Substitutions in a minibinder against a molybdopterin binding motif

The target is the molybdopterin binding motif from Eubacteriales: MERYGAVSSQTAIEMAEGVKKIASTDIGIAVTGIAGPDGGTDEKPVGLIYIALAHNSGTETRELRLTGNRIRIRNMTSLNAFDMIRKYVMKMKG

The starting binder is: EWVVVKANFKEFVENVFGFLDEDDEDGLREKISVNLKKRILSVRAGNIEYEVEHKSEEDLVKDLDEMLKELAENAKKLLEEEEQ

Predicted complex (target, then binder):
């Protein structure tokens, strides 16, 4: 978490892998980002979201650059996180 | 001090959306876990965990599909409201 700040793909990866390990589950997903309305910078603006999905063979990530108010940003983040889960689960079923 | 809330799917979706606005200052941190063998989907936001247990893998997948549908419909509503 320290080297890349709280909002980074590496932080999302560490959180997702940590959740999976602590919960002893098949999948761990973690989100870190800036939903606003404040807290953004030029380098990391409001709407910057990292999602990581950790599974038994590795960890996948997505970077999102969302717009709109905090409610829209949270909604789109949840949509993407659950989309990643569904796609992984369906891949495992064939 | 974790608080675990067992919820039906509708309550799960409603609480995920509403609760996140209150738990994060300006940042967003969410943790989701899935136990495929026990068919449990969990979401943690702040110090609260919402948990849905399913009777089968088909029910888990069905709930994921329904959640995606609800989130997509909600996204469309939010965009339309901003444009008006």
């Amino acid at each position: 978490m320290e080297r890349y700040g709280a909002v980074s793909s590496q932080t999302a990866i560490e959180m997702a892998e940590g959740v999976k390990k602590i919960a002893s589950t098949d999948i761990g997903i973690a989100v870190t980002g800036i939903a606003g309305p404040d807290g953004g910078t030029d380098e990391k603006p409001v709407g910057l979201i990292y999602i990581a999905l950790a599974h038994n063979s590795g960890t996948e990530t997505r970077e999102l650059r969302l717009t709109g108010n905090r409610i829209r940003i949270r909604n789109m983040t949840s949509l993407n996180a659950f989309d990643m889960i569904r796609k992984y689960v369906m891949k495992m079923k064939g | 001090e974790w608080v675990v809330v067992k919820a039906n799917f509708k309550e799960f979706v409603e609480n995920v959306f509403g609760f996140l606005d209150e738990d994060d200052e300006d940042g967003l941190r969410e943790k989701i876990s899935v136990n495929l063998k026990k068919r449990i989907l969990s979401v943690r936001a702040g110090n609260i965990e919402y948990e849905v247990e399913h009777k089968s893998e088909e029910d888990l997948v069905k709930d994921l599909d329904e959640m995606l549908k609800e989130l997509a419909e909600n996204a469309k509503k939010l965009l339309e409201e901003e444009e008006q």

All structures and binding outcomes here are predictions, with no measurements behind them.

Q: What does Asp21→Glu/Leu68→Met/Leu71→Ile do to the starting binder, the first reference? Asp21 pairs with target Arg70 and Arg74, while the helix 2 leucines lie along the target helix bearing Leu79 and Phe82.

A: The mutant ranks lower and is dropped. It cannot be placed reliably on the target, so contacts offer no explanation.

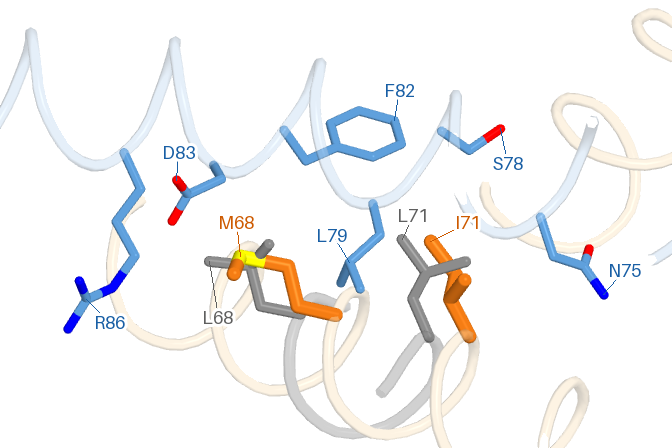
Leu68→Met/Leu71→Ile near target Leu79 and Phe82, with old side chains gray, new ones orange and target residues blue. Only one of the repeated predictions is pictured each time, with dashes for its possible hydrogen bonds; only those that persist from model to model count as bonds in the text.

Q: What about Glu30→Ile in strand 2, where glutamate rests against target Val31 and hydrogen-bonds to it, backbone to backbone?

A: It is predicted to be helpful, giving a new reference. Isoleucine keeps both contacts, and binder Asp26 gains a salt bridge to target Arg70. A nonpolar, beta-branched residue probably suits both the strand and the neighboring valine.

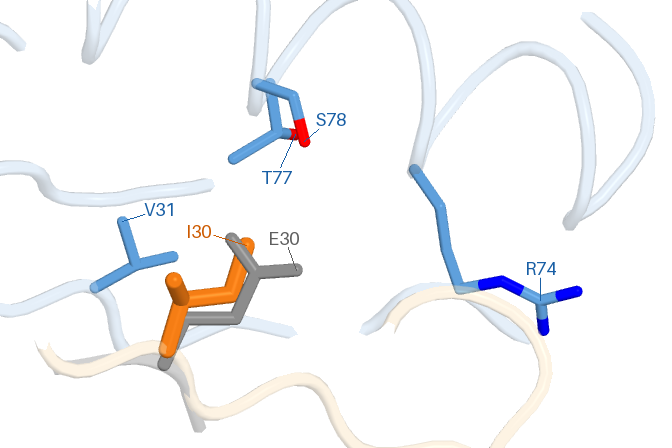
Glu30→Ile beside target Val31.

Q: How does Asp26→Glu/Arg29→Trp/Val34→Thr fare? Loop residue Asp26 bonds to target Ala35, Gly36 and Arg70. In strand 2, Arg29 touches target Met15, and Val34 meets target Ile27 and Ile85.

A: It ranks far lower, with no dependable placement. Threonine may bring an unwelcome hydroxyl among the isoleucines, but its effect is not isolated.

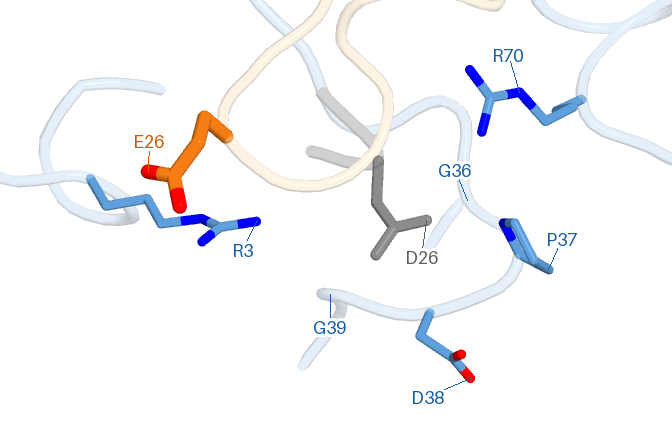
Asp26→Glu, laid onto the earlier design's pose, near target Gly36, Asp38 and Arg70.

Q: And Leu20→Ile/Val34→Ile/Asp65→Glu? Leu20 in helix 1 touches target Arg74, Val34 meets the same isoleucines, and Asp65 in helix 2 pairs with target Arg86.

A: Predicted binding is much worse, and the binding arrangement is uncertain. Each substitution conserves chemistry, so shape may matter at one or more of these sites.

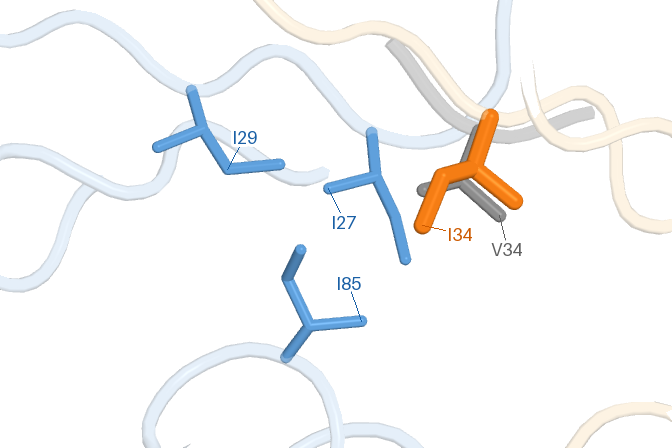
Val34→Ile among target Ile27, Ile29 and Ile85.

Q: What follows from Ala75→Leu in helix 2, where alanine grazes target Asn75 and Met76?

A: The modelled interaction gets weaker. Leucine reaches target Arg72 and Met76, but binder Leu71 and Asn74 lose their hydrogen bonds to target Asn75. The added bulk may nudge the helices apart.

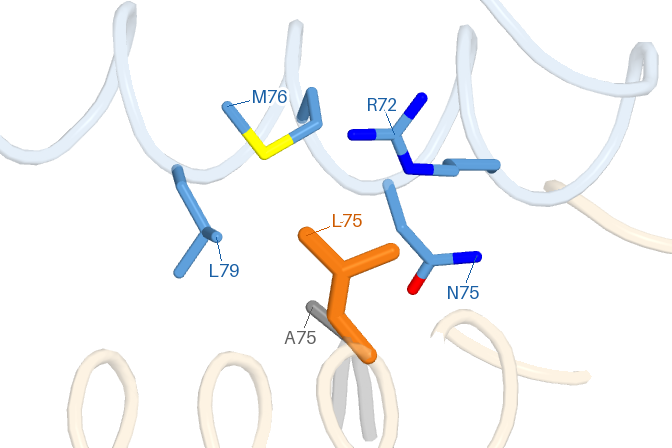
Ala75→Leu facing target Arg72, Asn75 and Met76.

Q: What does Leu64→Met do where helix 2 leans on target Ile85 and Arg86?

A: It is predicted to be harmful. Methionine keeps both neighbors, while the distant salt bridge from binder Asp26 to target Arg70 disappears. The local contacts do not explain the result.

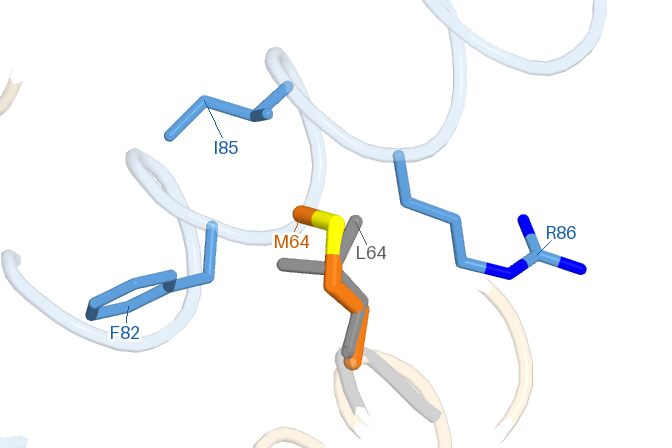
Leu64→Met beside target Ile85 and Arg86.

Q: How about Arg29→Ile/Lys31→Phe/Leu68→Arg? The two strand residues touch target Met15 and Val19 respectively, and Leu68 contacts target Leu79, Phe82, Asp83 and Arg86.

A: This mutant ranks higher and becomes the reference. Phe31 covers target Met15, Val19 and Ala30, while Ile29 makes little contact. Arg68 keeps only target Asp83 and the like-charged Arg86. The ring's wider nonpolar contact may outweigh a poorer fit at 68, though neither is tested alone.

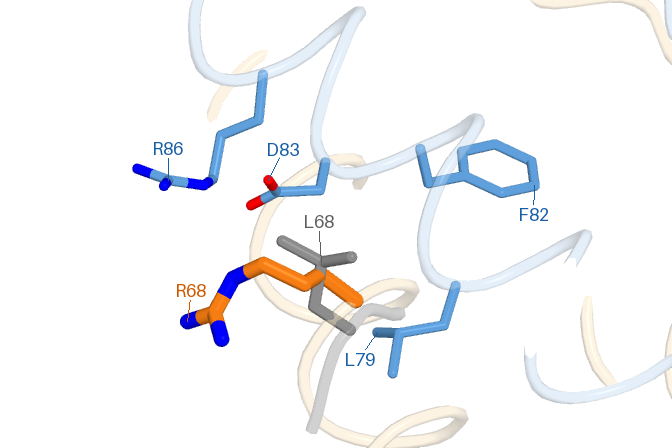
Leu68→Arg near target Asp83 and Arg86.

Q: What comes of Glu25→Asp/Leu36→Phe/Arg68→Ile? In the loops, Glu25 bonds through its backbone to target Arg70 and Arg74, and Leu36 touches target Asp26 and Met92. Arg68 sits by target Asp83 and Arg86.

A: The mutant is predicted to bind better and takes over as reference. Asp25 makes only faint contact, but Phe36 adds target Ile27 and Val89. Ile68 recovers target Leu79 and Phe82 and removes a positive charge beside target Arg86. Fuller nonpolar packing at either site could account for the gain.

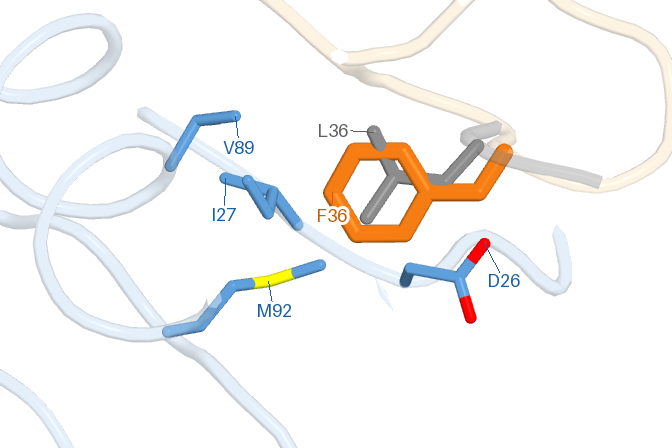
Leu36→Phe among target Ile27, Val89 and Met92.

Q: Where does Gly27→Leu/Leu71→Ile/Ala75→Leu land? Gly27 in strand 2 and Ala75 only skim the target, while Leu71 bonds to target Asn75 and touches Ser78, Leu79 and Phe82 on that helix.

A: It ranks lower. Leu27 finds little to hold, Leu75 adds contacts, and Ile71 lacks the backbone bond to target Asn75. That loss echoes Ala75→Leu alone, suggesting similar crowding.

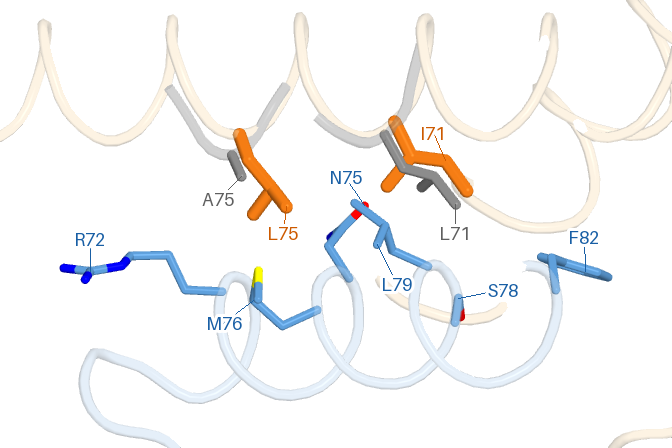
Leu71→Ile/Ala75→Leu along target Asn75, Met76 and Leu79.

Q: What about Asp21→Glu alone, now that this helix 1 aspartate just brushes target Ile71 and Arg74?

A: It is predicted to be harmless, and the reference stays. Glu21 has no lasting target contact, consistent with a peripheral position.

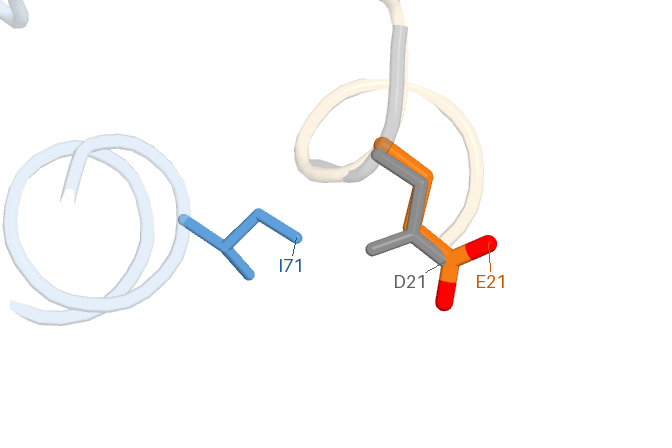
Asp21→Glu near target Ile71.

Q: How does Asp24→Pro/Ile68→Arg/Ala75→Leu compare? Loop residue Asp24 pairs with target Arg74, Ile68 spans target Leu79 to Arg86, and Ala75 lies near target Asn75.

A: The modelled interaction gets much weaker. Pro24 loses the salt bridge, and Leu75 presses on target Arg72 and Asn75. Arg68 pairs with target Asp83 but adjoins the target's positive Arg86. Arginine here was part of an earlier gain, so the costs may well be shared.

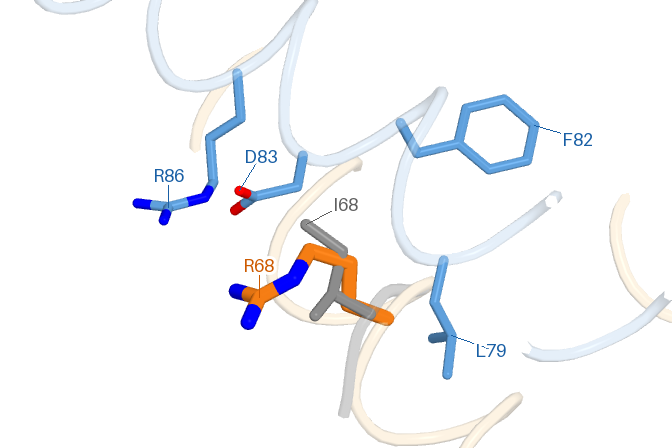
Ile68→Arg beside target Phe82, Asp83 and Arg86.

Q: And Asp21→Met/Ile30→Arg/Phe31→Val? Asp21 is peripheral, Ile30 lies against target Val31, and Phe31 covers target Met15, Val19 and Ala30.

A: The ranking is about level, leaving the reference unchanged. Arg30 preserves the backbone pairing, binder Val31 keeps only target Val19, and Met21 reaches target Ile71. New contacts may offset lost ones, and neither Ile30 nor Phe31 appears indispensable.

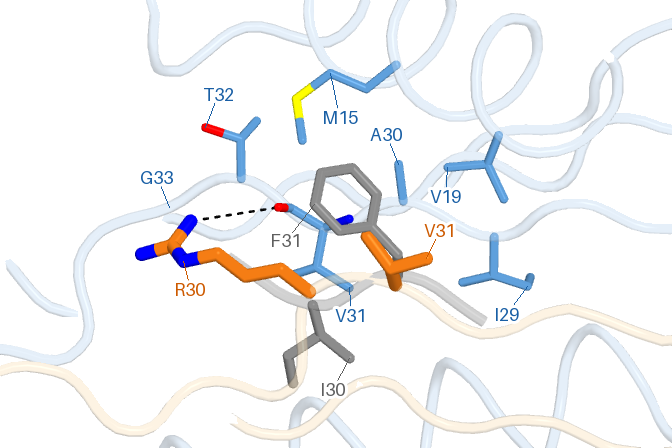
Ile30→Arg/Phe31→Val opposite target Met15, Val19 and Val31.

Q: What does Asp25→Gln do at a loop position only loosely touching target Gly36, Arg70 and Arg74?

A: Predicted binding is essentially unchanged, and the substitution is not kept. Glutamine is similarly detached, which probably explains the indifference.

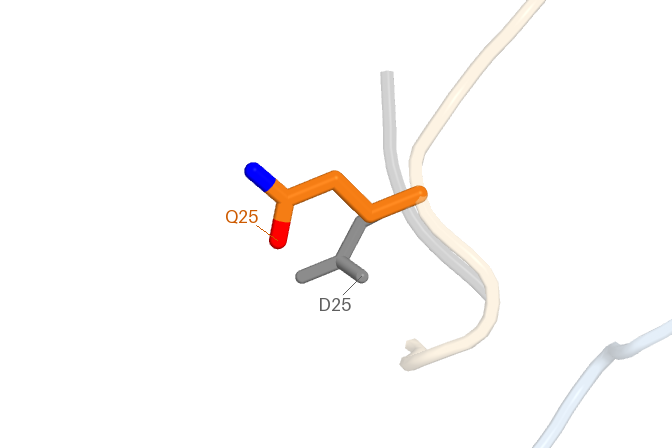
Asp25→Gln, with no target residue close enough to draw.

Q: What about Glu22→Arg/Asp25→Gln/Ala72→Asp? Glu22 bonds through its loop backbone to target Arg74, Asp25 is marginal, and Ala72 in helix 2 grazes target Leu79.

A: The set is predicted to be harmless but is not adopted. Arg22 loses the bond and the others remain marginal, suggesting that these edge positions tolerate changes in charge.

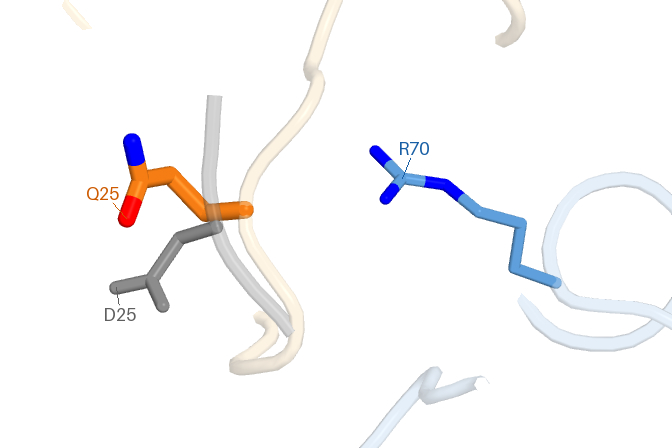
Asp25→Gln near target Arg70.

Q: How does Asp24→Pro/Asn35→Asp/Ile68→Met fare? Asp24 pairs with target Arg74, Asn35 in strand 2 skims target Ser24 to Asp26, and Ile68 spans target Leu79 to Arg86.

A: It ranks far lower. Pro24 loses contact, Asp35 approaches the like-charged target Asp26, and Met68 lets go of target Arg86. Both Pro24 mutants fall steeply, implicating the lost salt bridge or a stiffened loop without isolating either.

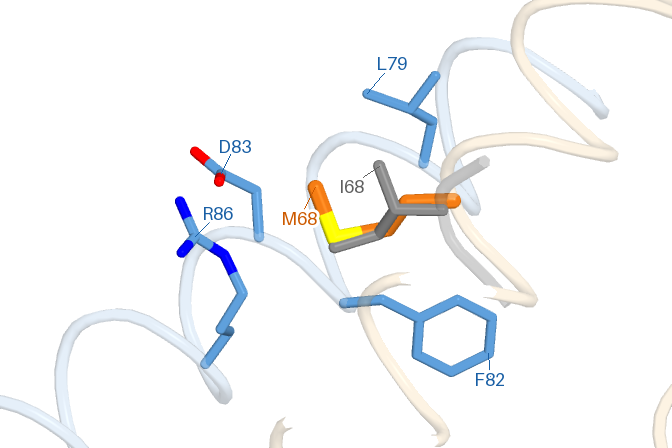
Ile68→Met near target Leu79, Phe82 and Arg86.

Q: What results from Glu22→Trp/Ile29→Val/Phe36→Trp? Glu22 bonds to target Arg74, Ile29 brushes target Val31, and Phe36 nestles among target Ile27, Val89 and Met92.

A: The mutant is predicted to bind much worse. Trp22 reaches target Gly33, Ala35 and Ile49, Val29 meets target Met15, and Trp36 trades target Met92 for Tyr88. Salt bridges to target Arg70 and Arg72 vanish, so the large rings may shift the binder.

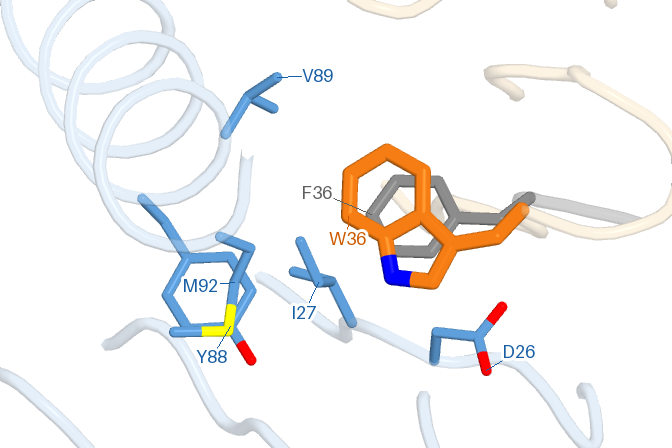
Phe36→Trp beside target Tyr88, Val89 and Met92.

Q: And Phe12→Leu/Glu22→Ala/Phe31→Asn? Phe12 in helix 1 touches target Phe82, Glu22 bonds to target Arg74, and Phe31 covers the patch around target Val19.

A: Together they are predicted to be harmful. Leu12 still reaches target Phe82, Ala22 loses contact, and Asn31 retains only target Val19. A polar amide may suit that patch less well than phenylalanine or valine.

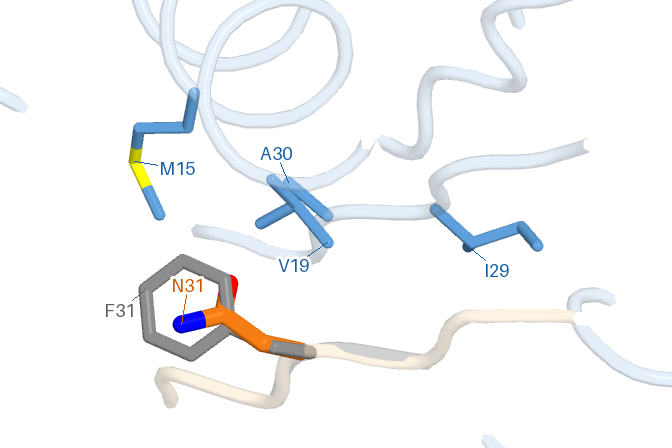
Phe31→Asn facing target Met15, Val19 and Ala30.

Q: What does Ile30→Lys/Phe36→Leu/Ile68→Leu do? These side chains rest on target Val31, the patch around target Val89, and target Leu79 to Arg86, respectively.

A: The modelled interaction weakens. Lys30 keeps only its backbone pairing, Leu36 loses target Ile27 and Val89, and Leu68 loses target Leu79. Thinner nonpolar packing is the likely cause.

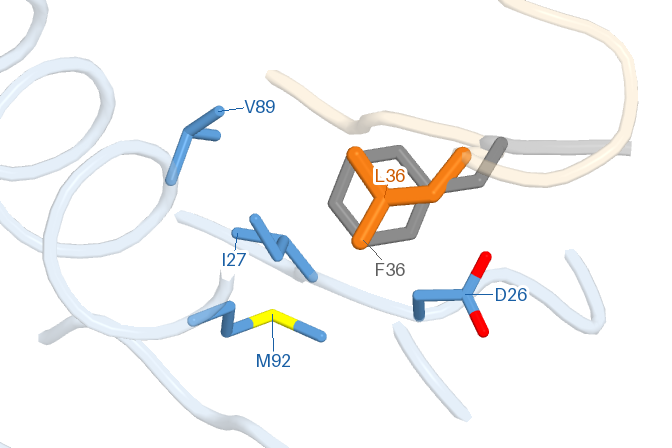
Phe36→Leu near target Ile27, Val89 and Met92.

Q: How about Asn35→Arg/Leu41→Ile/Leu79→Arg? All touch lightly: Asn35 near target Ser24, Leu41 in strand 3 near target Phe82 and Ile85, and binder Leu79 in helix 2 near target Arg72.

A: This mutant ranks far lower. Arg35 bonds to the backbone of target Ala23 and Ser24, Ile41 stays marginal, and Arg79 lies against target Arg72. Repulsion between that last pair may contribute.

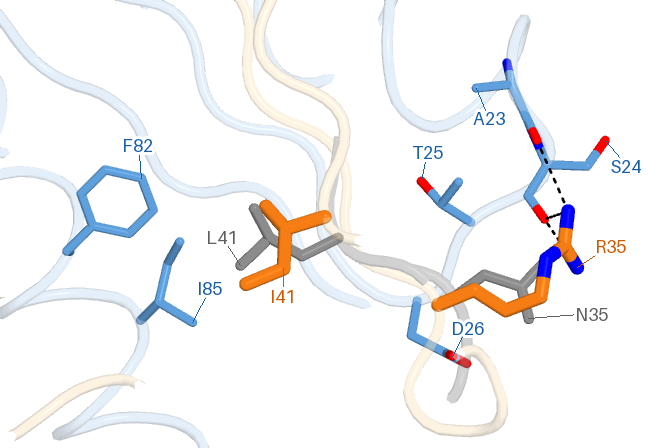
Asn35→Arg/Leu41→Ile near target Ala23, Ser24 and Phe82.

The best design overall ranks far higher than the start and carries Glu25→Asp/Arg29→Ile/Glu30→Ile/Lys31→Phe/Leu36→Phe/Leu68→Ile.

Its sequence is: EWVVVKANFKEFVENVFGFLDEDDDDGLIIFISVNFKKRILSVRAGNIEYEVEHKSEEDLVKDLDEMIKELAENAKKLLEEEEQ

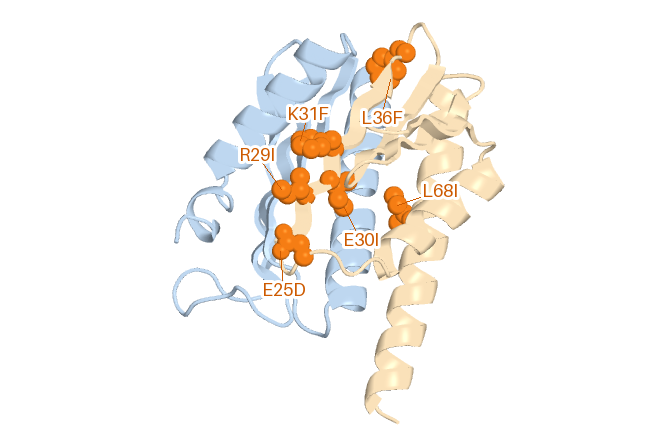
The final complex, with the target pale blue, the binder pale orange and side chains that differ from the start as orange spheres.

The predictions favor a binder whose strand 2 pairs with the target's backbone through Leu28, Ile30, Ile32 and Val34, with nonpolar side chains alongside. Isoleucine at 30 is the only gain shown in isolation. In combination, phenylalanine is favored at 31, over target Met15 and Val19, and at 36, against target Ile27 and Val89. On helix 2, binder Leu64, Ile68 and Leu71 supply aliphatic contacts around target Phe82, while the binder's acidic Asp23, Asp24 and Asp26 meet target Arg70 and Arg74.

Binder positions 21 and 25 appear forgiving. The predictions argue against leucine at 75 and methionine at 64. Less certainly, since these come only in combinations, they disfavor proline at 24, replacing Val34, asparagine at 31, tryptophan or leucine at 36, and like charges facing the target at 35 or 79.